# Refining a minibinder against a GNAT family acetyltransferase

The target is an acetyltransferase (GNAT) family protein from Mangrovibacterium.

Target sequence: MMEYHIDGYFFRPLQKETWPAFAQLFAPNGACDGCWCMWWKQNTKEYSEGRGQNNRKAMMQLVLDDTDLGLLAFSPQGEVCGWIAVAPRSNYKRLQNSRTLKPIDEQPVWSITCFFINRNFRGMGLAGKLVKAALSFVKEKGGSIVEAYPTVTEDGRVSSSSIYSGVPQVFERLGFEKVGEGGKRWIMRYYLK

Starting binder sequence: MKLSKEEIEEELLKIYSDLMKIYFAAVFLVRKEGVNDPELYRLIRDTDKLIAIVGSIYIRLVD

Predicted starting complex, target first:
Amino acid sequence: MMEYHIDGYFFRPLQKETWPAFAQLFAPNGACDGCWCMWWKQNTKEYSEGRGQNNRKAMMQLVLDDTDLGLLAFSPQGEVCGWIAVAPRSNYKRLQNSRTLKPIDEQPVWSITCFFINRNFRGMGLAGKLVKAALSFVKEKGGSIVEAYPTVTEDGRVSSSSIYSGVPQVFERLGFEKVGEGGKRWIMRYYLK
Amino acid sequence: MKLSKEEIEEELLKIYSDLMKIYFAAVFLVRKEGVNDPELYRLIRDTDKLIAIVGSIYIRLVD
């Protein structure tokens, strides 16, 4: 299994072997009222109808199908503490149908769409570590471009919604470049060698 | 059986978490302390296999 080590944290793909950790991380509320990270993979009707146990089952089926989904973060003590959703853009129905987040060009990209960080691990730079691990993961999978869609607030202040999408500063510090925008989001890219 | 499905899930998650702790502690000895012992590498490998086994059990019994 792929495994990345950054500053005492370790990162593993969401696979059958790590499903219990994902379920443990999401299980109290399914993160955002039963989302199970399915928002970008469904249209609004499918998502609303599937909230809770059906979204959990849908995500588990993707794991059983060996779909690239993202990475789990584990603390130095082995506690699951975070998640980053990263997969080929073509895997995200809601991105493909988005009027505001249109493709920049015809190049294939991998999209970072969602973070979830355990409350006890927030404010510790874990979002940046998750992005670093995602870049290594995408490179090992043969990807060339990683794209992200951080939310921009009018006053530059961090909002609660930025917990799930990140803020531009996280990506800028890691060498992502702004290549476009749509709605209240920037479109940012990192070009792997 | 005496345990509910939810209680079985809780026990499986305890086992999983404990195996993750053992795995990480063993990896720490190799990577940070430079311990180069064949039995330590075997511990890392075998604990990782046990983690995979628990994951498979969890999926069958809980999901």

All structures and binding outcomes here are predicted by computation, and none has been measured.

## Round 1: L13I

Leu13, in the binder's first helix, rests against target Pro20 and Gln24. What does L13I do?

Predicted affinity is essentially unchanged, so the starting design remains the running best. Isoleucine reaches the same two residues, probably because it matches leucine in size and hydrophobicity.

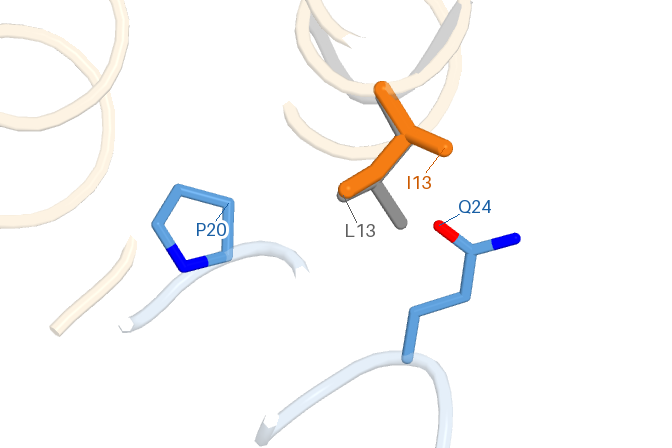
L13I beside target Pro20 and Gln24, with the old side chain gray, the new one orange and target residues blue. Only one of the repeated predictions is pictured each time, with dashes for its possible hydrogen bonds; the text follows the consensus of the predictions, so the two can differ.

## Round 2: R31M, Y58A, D63V

Binder Arg31 touches target His5. Binder Tyr58 covers target Trp19, Pro20 and Ala23 and hydrogen-bonds to Arg56. The binder's terminal Asp63 hydrogen-bonds to target Trp19, forms a salt bridge with Arg56 and touches Met60. How do R31M, Y58A and D63V fare together?

The variant ranks far lower and cannot be placed reliably on the target. Losing both a ring and a salt bridge is a plausible cause, though the changes are not separated.

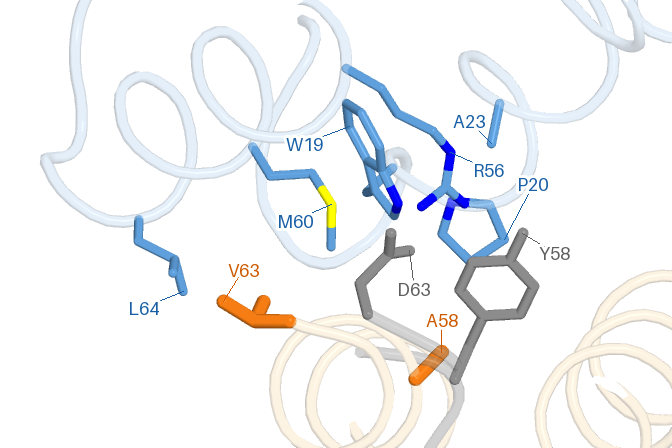
Y58A and D63V with target Trp19, Pro20, Ala23, Arg56 and Met60.

## Round 3: G55K, V62D, D63Q

In the binder's second helix, Gly55 grazes target Lys16 and Pro20, and Val62 grazes target Arg56, the partner of binder Asp63. What follows from G55K, V62D and D63Q?

Predicted affinity decreases sharply, and the binding mode is uncertain. Lysine may crowd or repel target Lys16, and glutamine lacks the charge for a salt bridge.

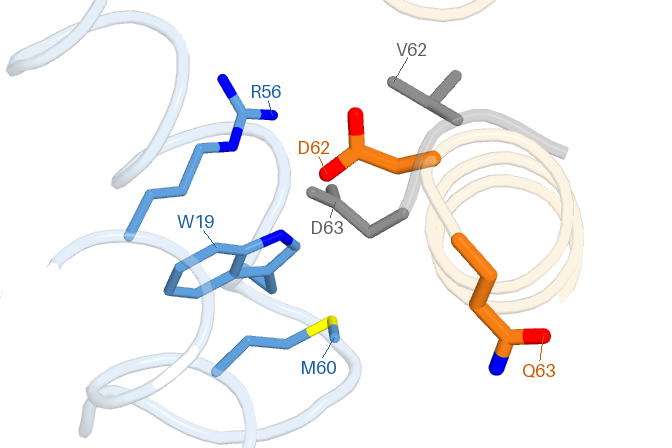
D63Q and V62D overlaid on the earlier pose, near target Trp19, Arg56 and Met60.

## Round 4: Y58I

The ring of binder Tyr58 lies across target Trp19, Pro20 and Ala23. How does Y58I compare?

It is predicted to bind more weakly. No dependable pose emerges, but a shorter, branched side chain probably covers this patch less well.

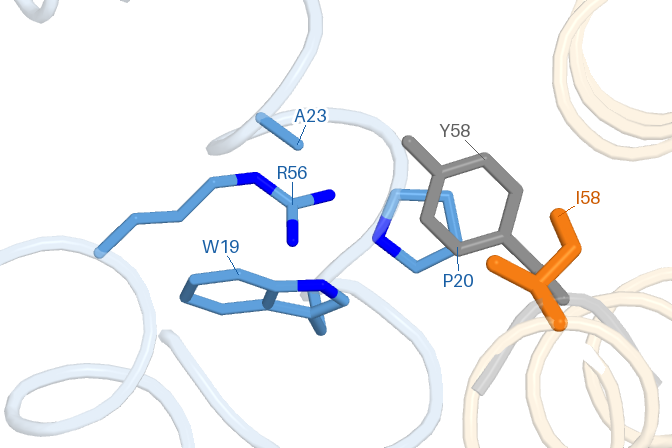
Y58I with target Trp19, Pro20, Ala23 and Arg56.

## Round 5: I59F

Binder Ile59, in the second helix, nestles against target Lys16, Trp19 and Leu64. What is the effect of I59F?

This change is expected to reduce affinity greatly, and it leaves the binder's placement unclear. A rigid ring may be too bulky here.

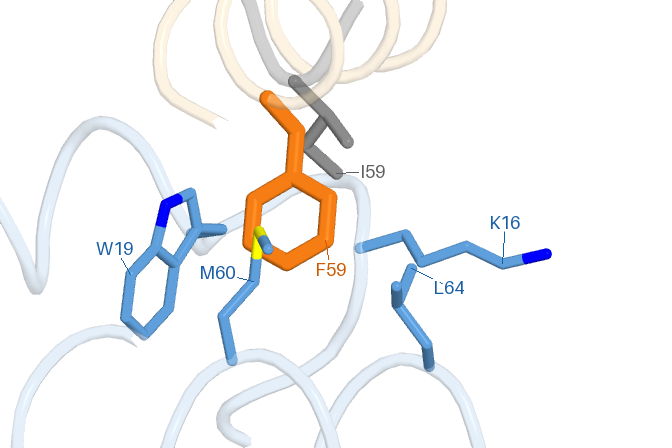
I59F overlaid on the earlier pose, among target Lys16, Trp19, Met60 and Leu64.

## Round 6: D63Y

Binder Asp63 engages target Trp19, Arg56 and Met60. What happens with D63Y alone?

The design ranks lower, without a trustworthy pose. Tyrosine cannot balance the charge of target Arg56, which suggests that the acid matters.

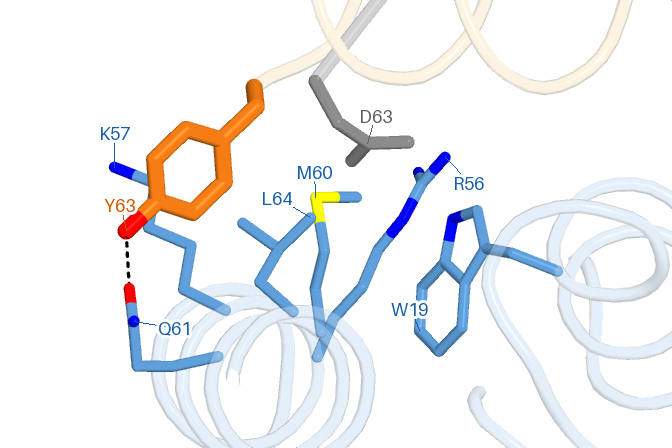
D63Y near target Trp19, Arg56, Lys57 and Met60.

## Round 7: Y58F

Besides its ring contacts, binder Tyr58 hydrogen-bonds to target Arg56. What comes of removing its hydroxyl with Y58F?

Predicted affinity increases, and this variant becomes the running best. Phe58 still covers target Trp19, Pro20 and Ala23, while binder Asp63 gains packing against Trp19. The ring seems to be what counts, and the hydrogen bond may not repay the cost of stripping water from the hydroxyl.

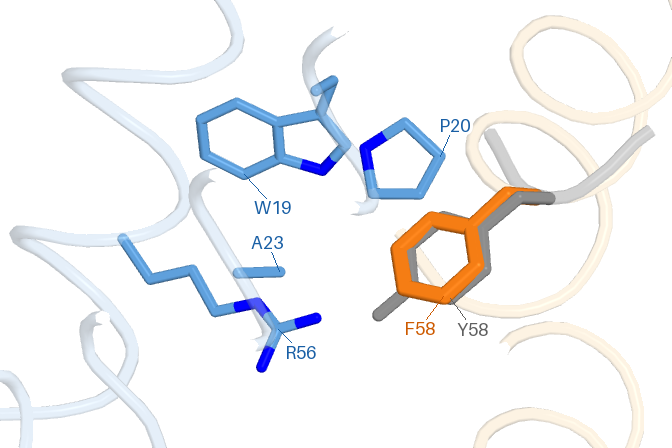
Y58F with target Trp19, Pro20, Ala23 and Arg56.

## Round 8: L13R, F24Y, A52S

Binder Leu13 meets target Pro20 and Gln24, Phe24 in the binder's first helix meets target Phe10, Phe74 and Gly78, and binder Ala52 meets target Glu17. How do L13R, F24Y and A52S fare?

They rank far below the running best. Arg13 loses target Pro20, and Ser52 only skims Glu17. Tyr24 keeps its packing and hydrogen-bonds to target Glu3 and Arg12, but binder Tyr23 loses its hold on Glu3. The new bonds apparently fail to offset these losses.

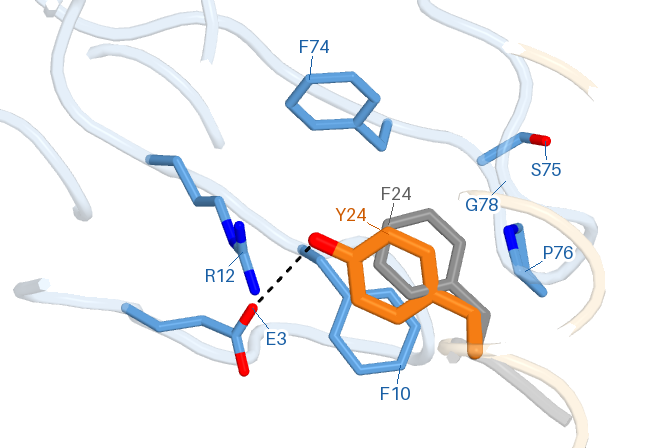
F24Y among target Glu3, Phe10, Arg12, Phe74 and Gly78.

## Round 9: Y16L

Binder Tyr16, in the first helix, hydrogen-bonds to the backbone of target Glu17 and leans on Pro20 and Ala21. What does Y16L do?

The variant is predicted to bind much more weakly, with no reliable pose. Leucine offers neither a flat ring nor a side-chain hydrogen bond, and either loss could matter.

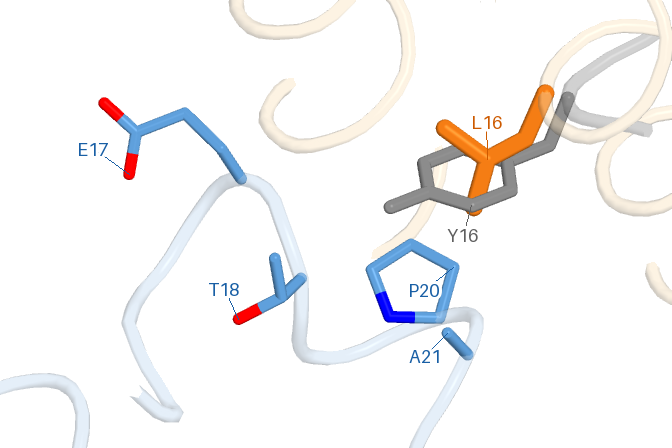
Y16L beside target Glu17, Thr18, Pro20 and Ala21.

## Round 10: I59M

Binder Ile59 contacts target Lys16, Trp19 and Leu64. How does the more flexible side chain of I59M perform?

Predicted affinity decreases. Methionine keeps those neighbors and adds target Met60, so the contacts do not explain the result. Immobilizing a flexible chain may carry a cost.

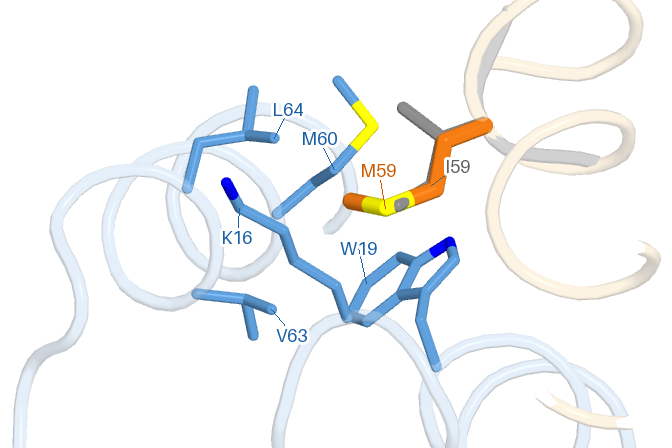
I59M among target Lys16, Trp19, Met60 and Leu64.

## Round 11: R31L

Binder Arg31, late in the first helix, lies against target His5. What follows from R31L?

The ranking holds about level, and the change is not kept. Leucine also touches His5, suggesting that this contact needs no charge.

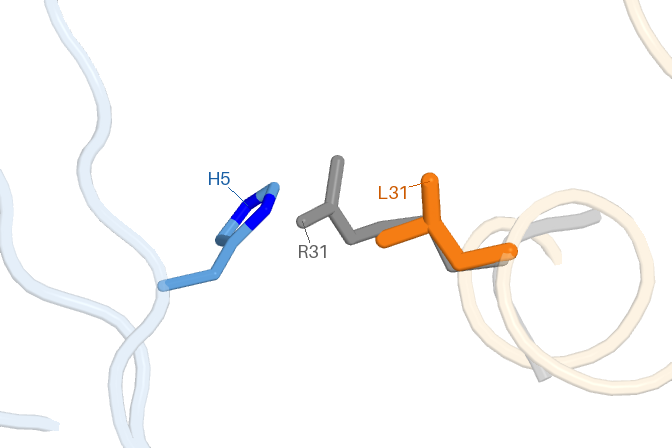
R31L beside target His5.

## Round 12: G55A

Binder Gly55 makes only glancing contact with target Lys16 and Pro20. What does adding a methyl group with G55A do?

It is expected to enhance affinity and joins Y58F in the running best. Ala55 settles against target Glu17 and Pro20, although binder Ala52 loses its packing with Glu17 and binder Ile59 loses target Leu64. Alanine probably fills a small gap and steadies the helix.

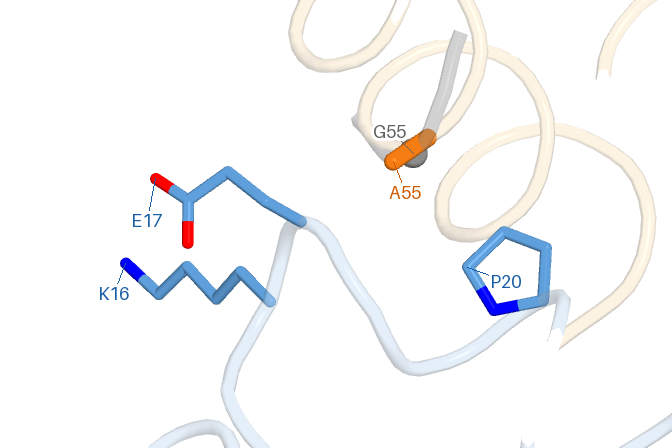
G55A beside target Lys16, Glu17 and Pro20.

## Round 13: M20V, V27F, D63W

Binder Met20 touches target Phe74, binder Val27 touches target Phe10, and binder Asp63 holds target Trp19, Arg56 and Met60. What results from M20V, V27F and D63W?

Predicted affinity decreases steeply. Val20 contacts target Phe74 and Gly78, and Phe27 shifts to His5. Trp63 lies on target Lys57 and Met60, without the hydrogen bond or salt bridge. Binder Ile59 regains target Leu64, but binder Tyr23 loses packing with Glu3 and Arg12. Given round 6, the missing acid probably contributes.

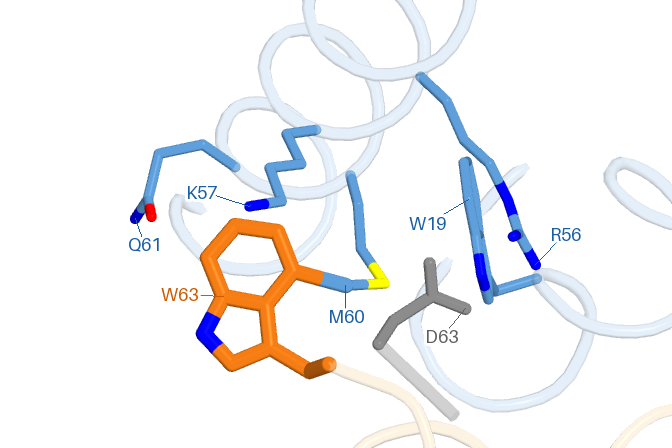
D63W near target Trp19, Arg56, Lys57 and Met60.

## Round 14: L13I, Y16H, F28N

Binder Leu13 touches target Pro20 and Gln24, binder Tyr16 engages target Glu17, Pro20 and Ala21, and binder Phe28 has no consistent partner. How do L13I, Y16H and F28N compare?

The variant is predicted to bind more tightly, so all three enter the running best. His16 keeps the backbone hydrogen bond to target Glu17 and contact with Pro20, Ile13 keeps only Gln24, and Asn28 reaches Phe10. Binder Lys21 takes over target Gly78 from binder Phe24, and binder Val27 leaves Phe10. Histidine may preserve what leucine could not at position 16, but no single change can be credited.

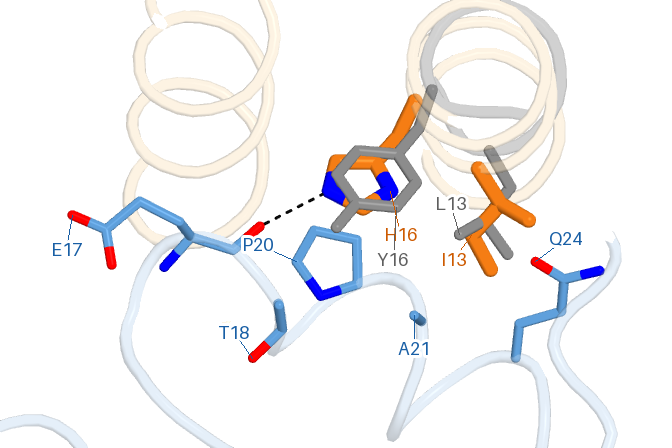
Y16H and L13I with target Glu17, Pro20, Ala21 and Gln24.

## Round 15: F24Y, I53R, S56K

Binder Phe24 now rests on target Phe10 and Phe74, while binder Ile53 and Ser56 make no lasting target contact. What do F24Y, I53R and S56K do?

Predicted affinity stays about the same, and the running best stands. Arg53 and Lys56 find no steady partner. Tyr24 adds target Gly78 and a hydrogen bond to Glu3, binder Val27 regains Phe10, and binder Asn28 bonds to the backbone of target Pro76. However, binder Tyr23 loses target Arg12 and its packing with Glu3, so gains and losses may cancel.

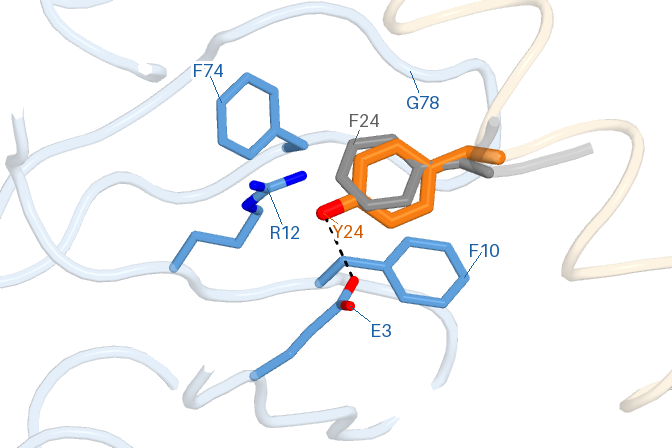
F24Y with target Glu3, Phe10, Arg12, Phe74 and Gly78.

## Round 16: K32R, A52V, F58W

Binder Lys32 and Ala52 brush target Gly8 and Glu17 respectively, and binder Phe58 covers target Trp19, Pro20 and Ala23. What happens with K32R, A52V and F58W?

The design ranks far lower. Arg32 has no stable partner, Val52 meets target Glu17, and Trp58 trades Ala23 for Met60. Binder Phe24, Val27 and Asn28 gain contacts, but binder Asp63 loses target Trp19 and Met60, perhaps displaced by the larger ring.

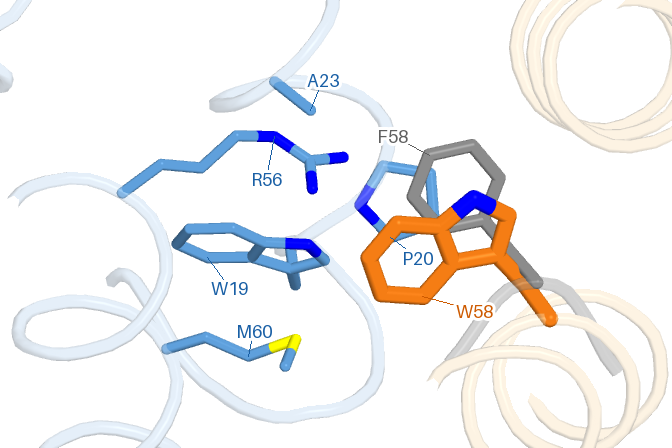
F58W among target Trp19, Pro20, Ala23, Arg56 and Met60.

## What this target wants from a binder

The best design, from round 14, carries L13I, Y16H, F28N, G55A and Y58F. It ranks far higher than the start and has a confidently predicted interface.

Final binder sequence: MKLSKEEIEEELIKIHSDLMKIYFAAVNLVRKEGVNDPELYRLIRDTDKLIAIVASIFIRLVD

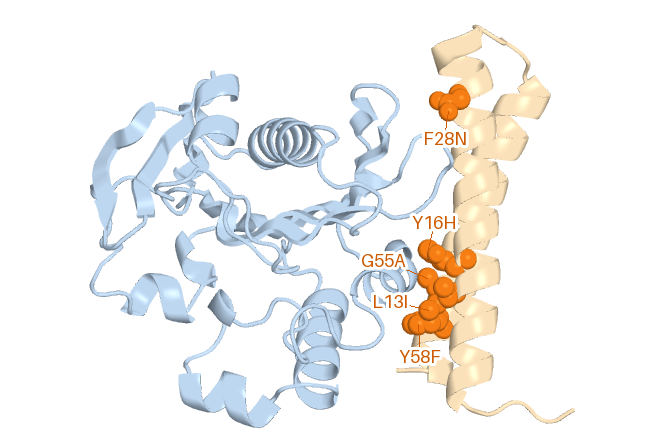
The final complex, with the target pale blue, the binder pale orange and side chains that differ from the start as orange spheres.

Around target Trp19 and Pro20, the predictions favor closely fitted hydrophobic side chains: alanine at binder position 55, phenylalanine at 58 and isoleucine at 59. They also favor aspartate at 63, facing target Arg56, and a ring at 16, histidine or tyrosine, that hydrogen-bonds to the backbone of target Glu17.

Binder Met20 and Phe24 cover the target's Phe10 and Phe74 patch, and binder Tyr23 bonds to target Glu3 and Arg12. Binder Glu9 and Asp48 form salt bridges with target Arg56 and Arg12 respectively. None of these positions is tested alone. Binder position 13 tolerates isoleucine, and 31 tolerates leucine.

The predictions disfavor removing the ring at 16 or 58, placing phenylalanine or methionine at 59, and giving up the acid at 63. Added contacts appear to bring little when they displace existing ones.